Target, a fungal stress-response A/B barrel domain protein: MSILHIVMFQFKPSISTTQIHNICTNMLSLSQKCLHPESQQPYVKSYGGGKDTSPEGLQGGLTHAFISEFQSEEDRTYYLQRDPAHLAFVASLDGVVEQVRVMDFESGKF

Starting binder, a nanobody numbered sequentially along its chain: QVQLQESGGGLVQPGGSLRLSCTASESISSISIVGWYRQISGKERELVARIFKFLGAIDYSDSVKGRFTITRDNTKNTVYLQMNSLKRGDTAVYYCNAFRLDDDDSEFIWGQGTQVTVSS

The site is a largely helical stretch of the target from Leu80 to Leu93, continuing through a loop to the strand at Val100. The binder's framework residues Tyr37 and Leu47 hydrogen-bond to target Gln81, its CDR1 and CDR3 lie against the helix, and its CDR2 reaches from Leu80 to Val100. Every structure and outcome here is computed, and no affinity has been measured. The best design so far serves as the baseline for each variant.

Following F54V, the binder is predicted to bind far more tightly. In CDR2, Phe54 touches target Leu93, Asp94, Val97 and Val100. Valine keeps only the first two, while the binder's Leu55 picks up Val100. The smaller side chain may let the loop settle more comfortably. This variant becomes the baseline.

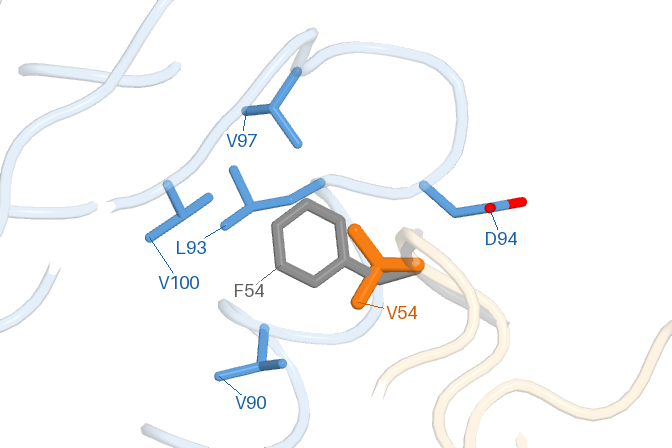
F54V beside target Val90, Leu93, Asp94, Val97 and Val100, with the old side chain gray, the new one orange and target residues blue. Only one of the repeated predictions is pictured each time, with dashes for its possible hydrogen bonds; the text follows the consensus of the predictions, so the two can differ.

With F52Q+S106T installed, the modelled binder is weaker. Polar Gln52 only grazes target Val90, where the CDR2 phenylalanine rested, and Thr106 in CDR3 loses serine's marginal contact with target Ala88. The binder's Ser32 also leaves Ala91. Lost hydrophobic packing is a plausible cause, and the baseline stands.

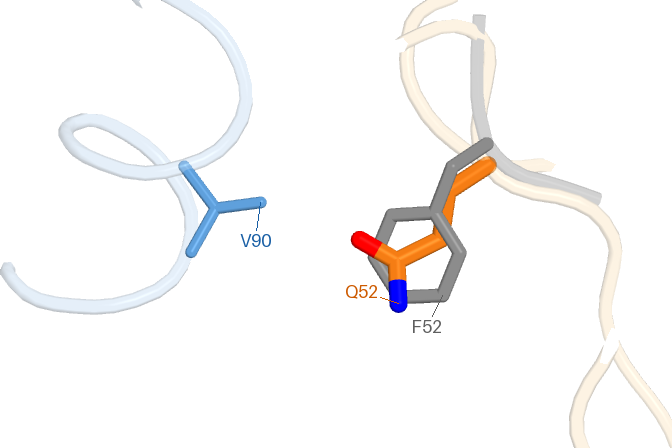
F52Q beside target Val90.

For S32D+S106I, computed binding is stronger than the baseline's. Asp32 in CDR1 meets target Ala91 as serine did, while Ile106 extends onto target Pro84 and Ala88, a nonpolar surface that suits it. The binder's Leu55 gives up Val100. The added packing may explain the gain, though the replacements are not separated. Both carry forward.

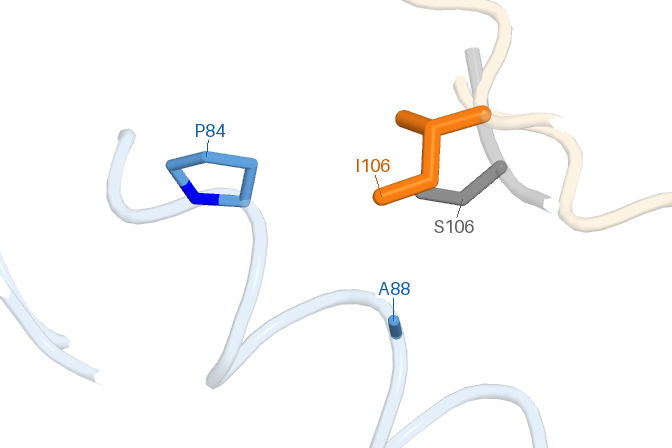
S106I beside target Pro84 and Ala88.

D32E+I33L sharply lowers predicted affinity. Glu32 still touches target Ala91, but Leu33 hardly reaches target Leu87, which isoleucine packed against. The binder's Phe108 gains Pro84, evidently too little to compensate. Isoleucine's branching near the backbone may matter to the fit, and the pair is dropped.

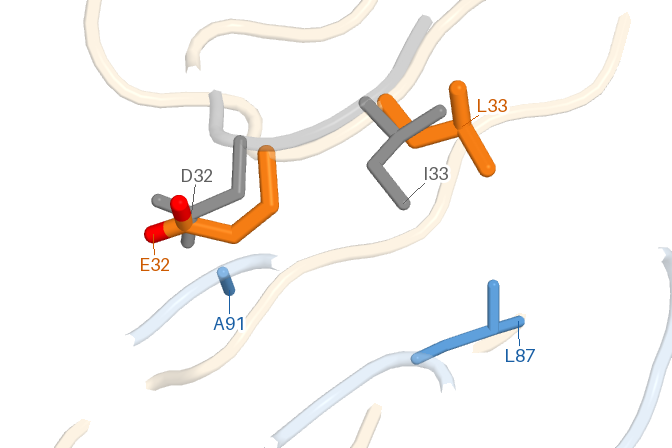
D32E+I33L beside target Leu87 and Ala91.

L55W+F108Q is expected to bind much less tightly. Trp55 keeps target Val97 and trades Gln99 for Val100. In CDR3, Gln108 makes no lasting contact, where phenylalanine lay against target Arg82 and Leu87. Either the added bulk or the vacated contacts could be responsible, and neither replacement is kept.

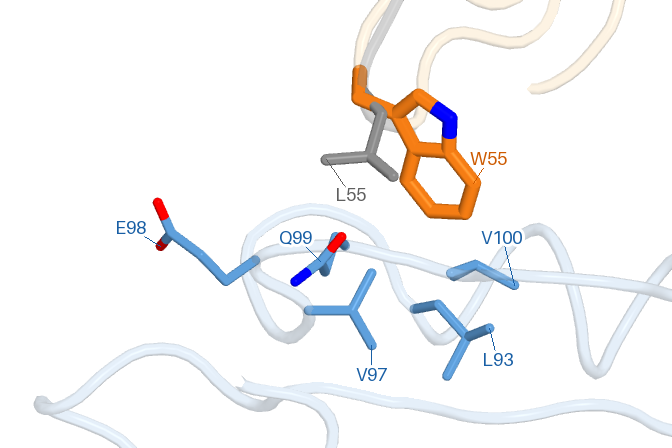
L55W beside target Leu93 and Val97 through Val100.

With L101Y, the model gives a roughly equivalent binder. Tyrosine covers target Ala88 and Ala91 just as this CDR3 leucine does, and the binder's Leu55 regains Val100. These small alanines seem to leave room for a ring without rewarding it. Leu101 stays.

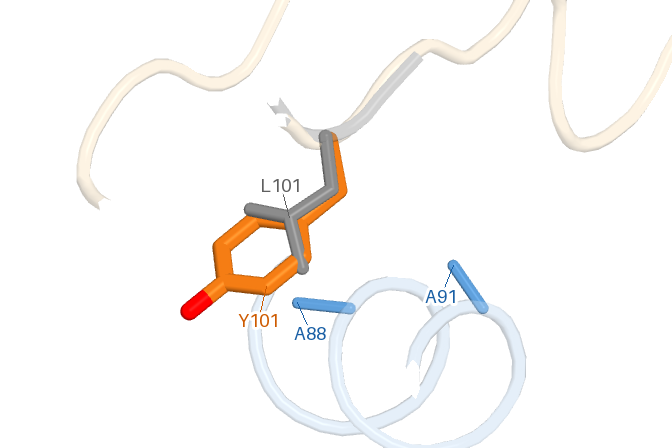
L101Y beside target Ala88 and Ala91.

The D32F+I33L variant has far weaker predicted binding. Phe32 holds target Ala91, and Leu33 again slips from Leu87. The binder's Arg50 and Leu55 gain Gln81 and Val100 respectively, but Tyr37 loses its hydrogen bond to the Gln81 backbone, and Phe99 and Leu101 both leave Ala88. Suspicion falls on the recurring I33L, although both its variants also enlarge residue 32. The baseline is unchanged.

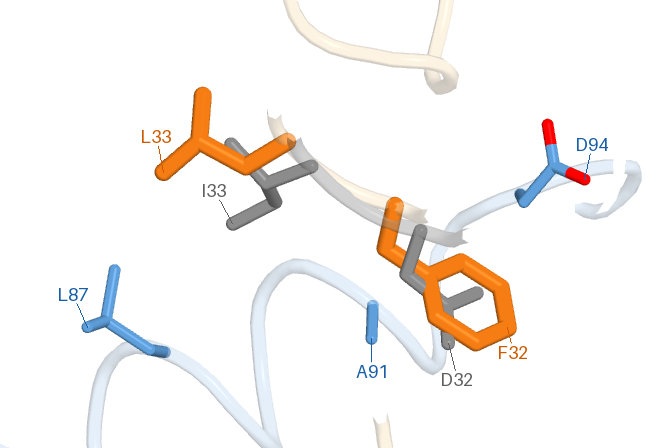
D32F+I33L beside target Leu87, Ala91 and Asp94.

Against the baseline, D32W+I106F greatly reduces computed affinity. Trp32 touches target Asp94 as well as Ala91, while Phe106 keeps Pro84 but loses Ala88. The binder's Arg50, Val54 and Leu55 add contacts, yet Tyr37 loses its hydrogen bond and Leu101 leaves target Ala91. The larger rings may shift the binder off its seat on the helix. The variant is set aside.

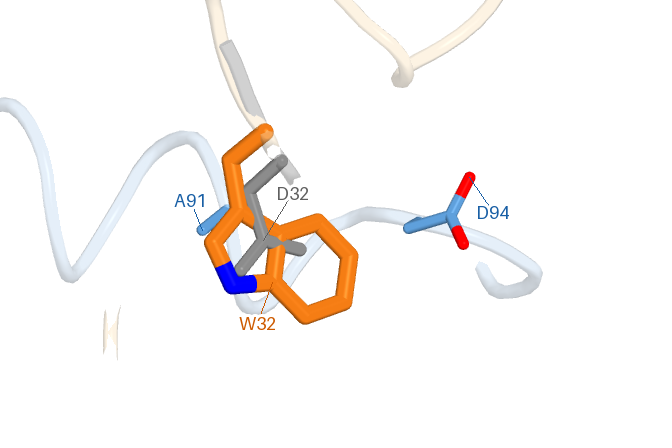
D32W beside target Ala91 and Asp94.

Following R50Y+L55M, predicted binding is far weaker. In the baseline's CDR2, Arg50 donates a hydrogen bond to the backbone of target Leu80, and Leu55 rests on Val97 and Gln99. The variant has no reliably modelled placement, so its contacts cannot be read, and it goes no further.

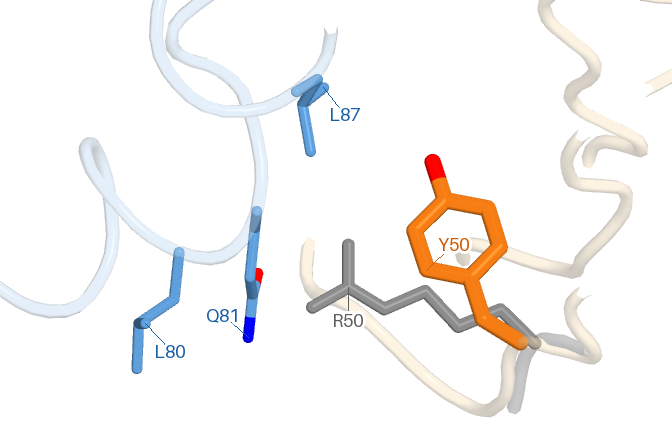
R50Y laid onto the earlier design's pose, beside target Leu80, Gln81 and Leu87.

L55G+F108G gives a markedly inferior binder in the prediction. Glycines remove the side chains that meet target Val97 and Gln99 in one place and Arg82 and Leu87 in another, and may loosen both loops. The docking becomes uncertain, and the baseline remains.

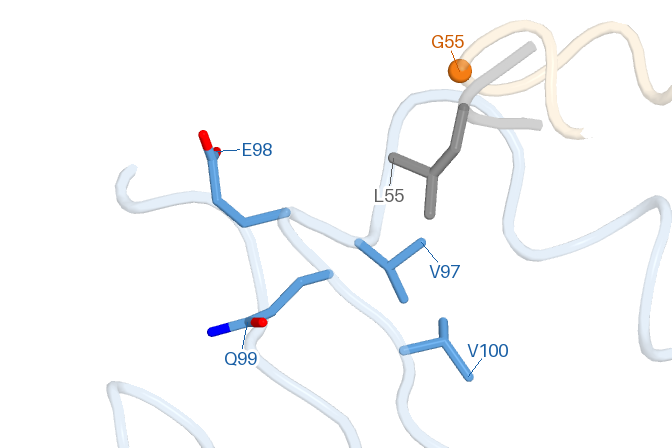
L55G laid onto the earlier design's pose, beside target Val97 through Val100.

For R50T, modelled binding is much weaker than the baseline's. This single replacement is enough to leave the binding orientation unresolved. Arginine's length and hydrogen-bond donors probably suit the backbone of target Leu80 in a way that neither threonine nor tyrosine matches. Arg50 is retained.

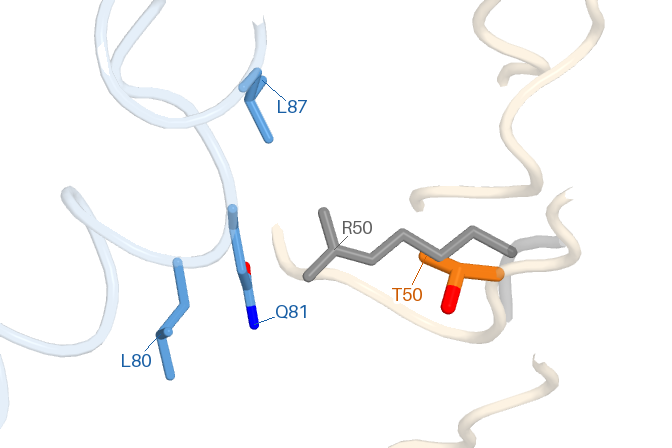
R50T laid onto the earlier design's pose, beside target Leu80, Gln81 and Leu87.

A57I leaves predicted affinity about at baseline. Neither side chain at this CDR2 position stays in touch with the target, so the extra hydrophobic bulk appears to have nothing to meet. Ala57 stays.

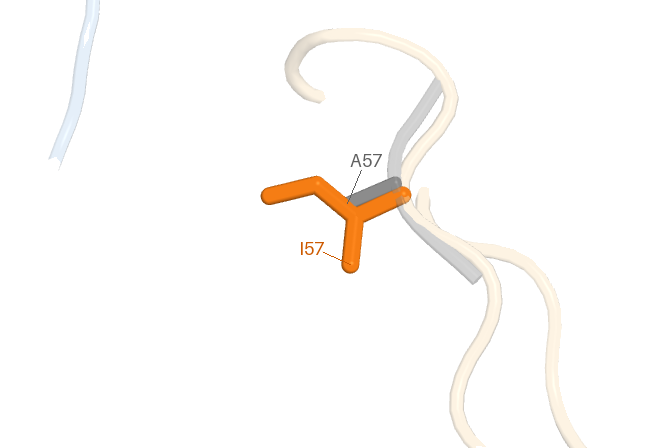
A57I, with no target residue close enough to be drawn.

After F52I+L101I, the binder is expected to hold the target far less tightly. The baseline's Phe52 covers target Val90, and its Leu101 covers Ala88 and Ala91. With isoleucines there, no dependable complex emerges. Hydrophobicity alone seems insufficient, though the two effects cannot be separated. The pair is discarded.

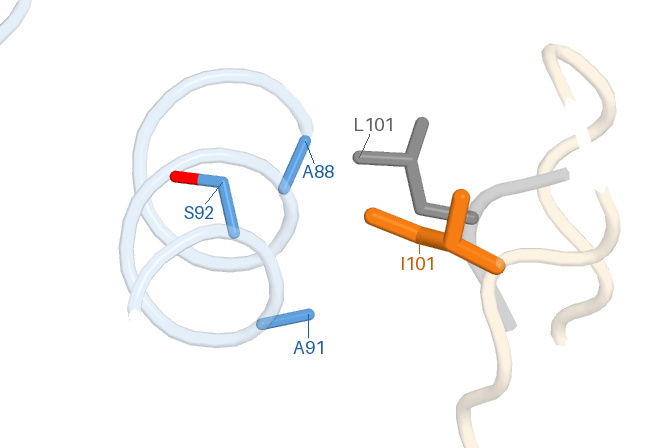
L101I beside target Ala88, Ala91 and Ser92.

With D105I+F108D installed, the computed binder is superior. Position 105 in CDR3 has no persistent target contact before or after. Asp108 exchanges phenylalanine's packing against target Arg82 and Leu87 for a salt bridge to Arg82, and the binder's Tyr37 now touches that arginine too. Charge pairing, which glutamine and glycine could not offer, is the likely benefit, but D105I may contribute. This is the new baseline.

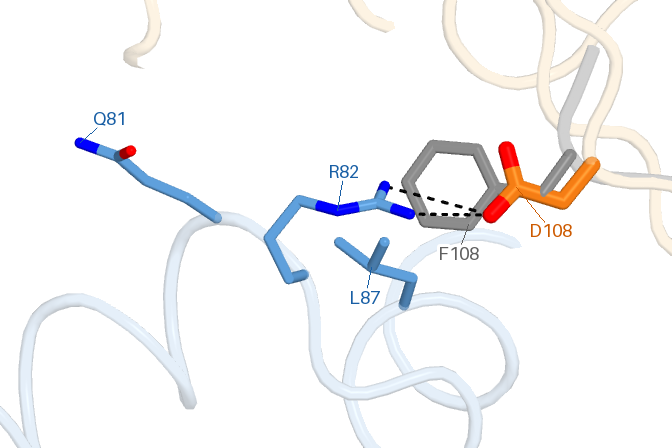
F108D beside target Gln81, Arg82 and Leu87.

Predicted binding of F52I+F99Y falls far below the baseline's. Ile52 scarcely meets target Val90. In CDR3, Tyr99 keeps target Leu87 and hydrogen-bonds to the Ala88 backbone, but loses phenylalanine's packing on Pro84 and Ala88. The binder's Ile33 leaves Leu87, Ile106 leaves Pro84, and Tyr37 loses its hydrogen bond. One new polar contact apparently cannot repay this disruption, and the baseline holds.

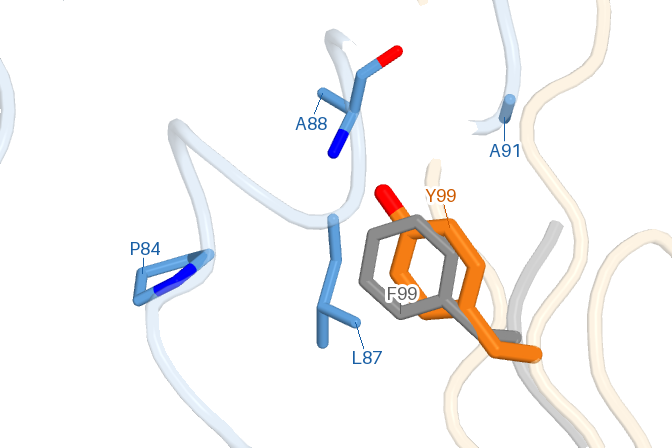
F99Y beside target Pro84, Leu87, Ala88 and Ala91.

V54F+I106S, which restores two starting residues, lowers modelled affinity steeply. Phe54 again reaches target Val97 and Val100 alongside Leu93 and Asp94, while Ser106 lets go of Pro84 and Ala88. This agrees with the earlier gains at these positions and suggests that wider contact at 54 does not mean a better fit. Val54 and Ile106 remain.

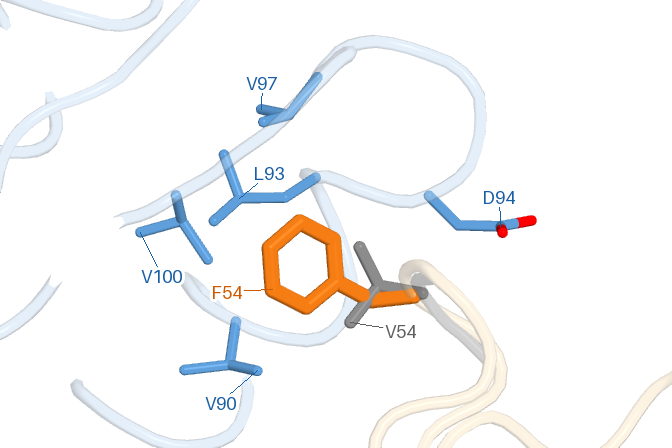
V54F beside target Val90, Leu93, Asp94, Val97 and Val100.

Following F52V+L55I, the binder is predicted to bind far less tightly. Branched aliphatic side chains replace the ring on target Val90 and the leucine on target Val97, and the model finds no trustworthy arrangement. A need for the ring would fit every result at position 52, though it is never changed alone. The variant is not adopted.

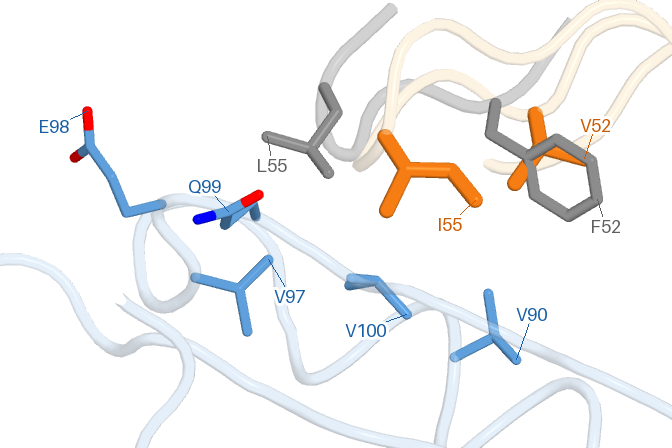
F52V+L55I beside target Val90 and Val97 through Val100.

The best design overall carries S32D+F54V+D105I+S106I+F108D. Its interface is confidently modelled, and its predicted binding is far stronger than that of the start.

Final binder: QVQLQESGGGLVQPGGSLRLSCTASESISSIDIVGWYRQISGKERELVARIFKVLGAIDYSDSVKGRFTITRDNTKNTVYLQMNSLKRGDTAVYYCNAFRLDDDIIEDIWGQGTQVTVSS

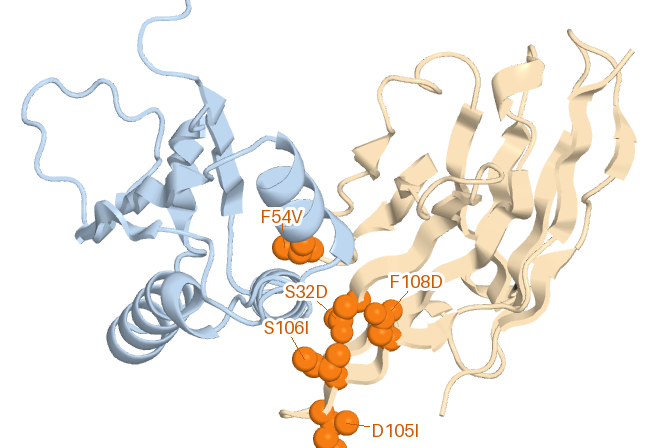
The whole final complex, with the target pale blue, the binder pale orange and side chains that differ from the start as orange spheres.

The predictions favor a binder that covers the target's helix with closely fitted nonpolar side chains: Ile33 on Leu87, Phe52 on Val90, Phe99 and Ile106 around Pro84 and Ala88, and leucine or tyrosine at 101 over Ala88 and Ala91. Near target Leu93 and Asp94 they favor a compact valine at 54, with Leu55 on Val97.

Polar contacts flank this patch. The binder's Arg50 bonds to the Leu80 backbone, Tyr37 and Leu47 bond to Gln81, and Lys53 pairs with Asp94. Asp108 pairs with target Arg82, against which Tyr37 and framework Trp110 also pack.

The clearest changes to avoid are losing Arg50, as in R50T, and having phenylalanine at 54, since single replacements support both. Paired replacements also argue, less directly, against giving up Phe52, Ile33 or Leu55, adding a hydroxyl at 99, or placing large rings at 32 and 106. Added bulk at 57, away from the target, brings no predicted benefit.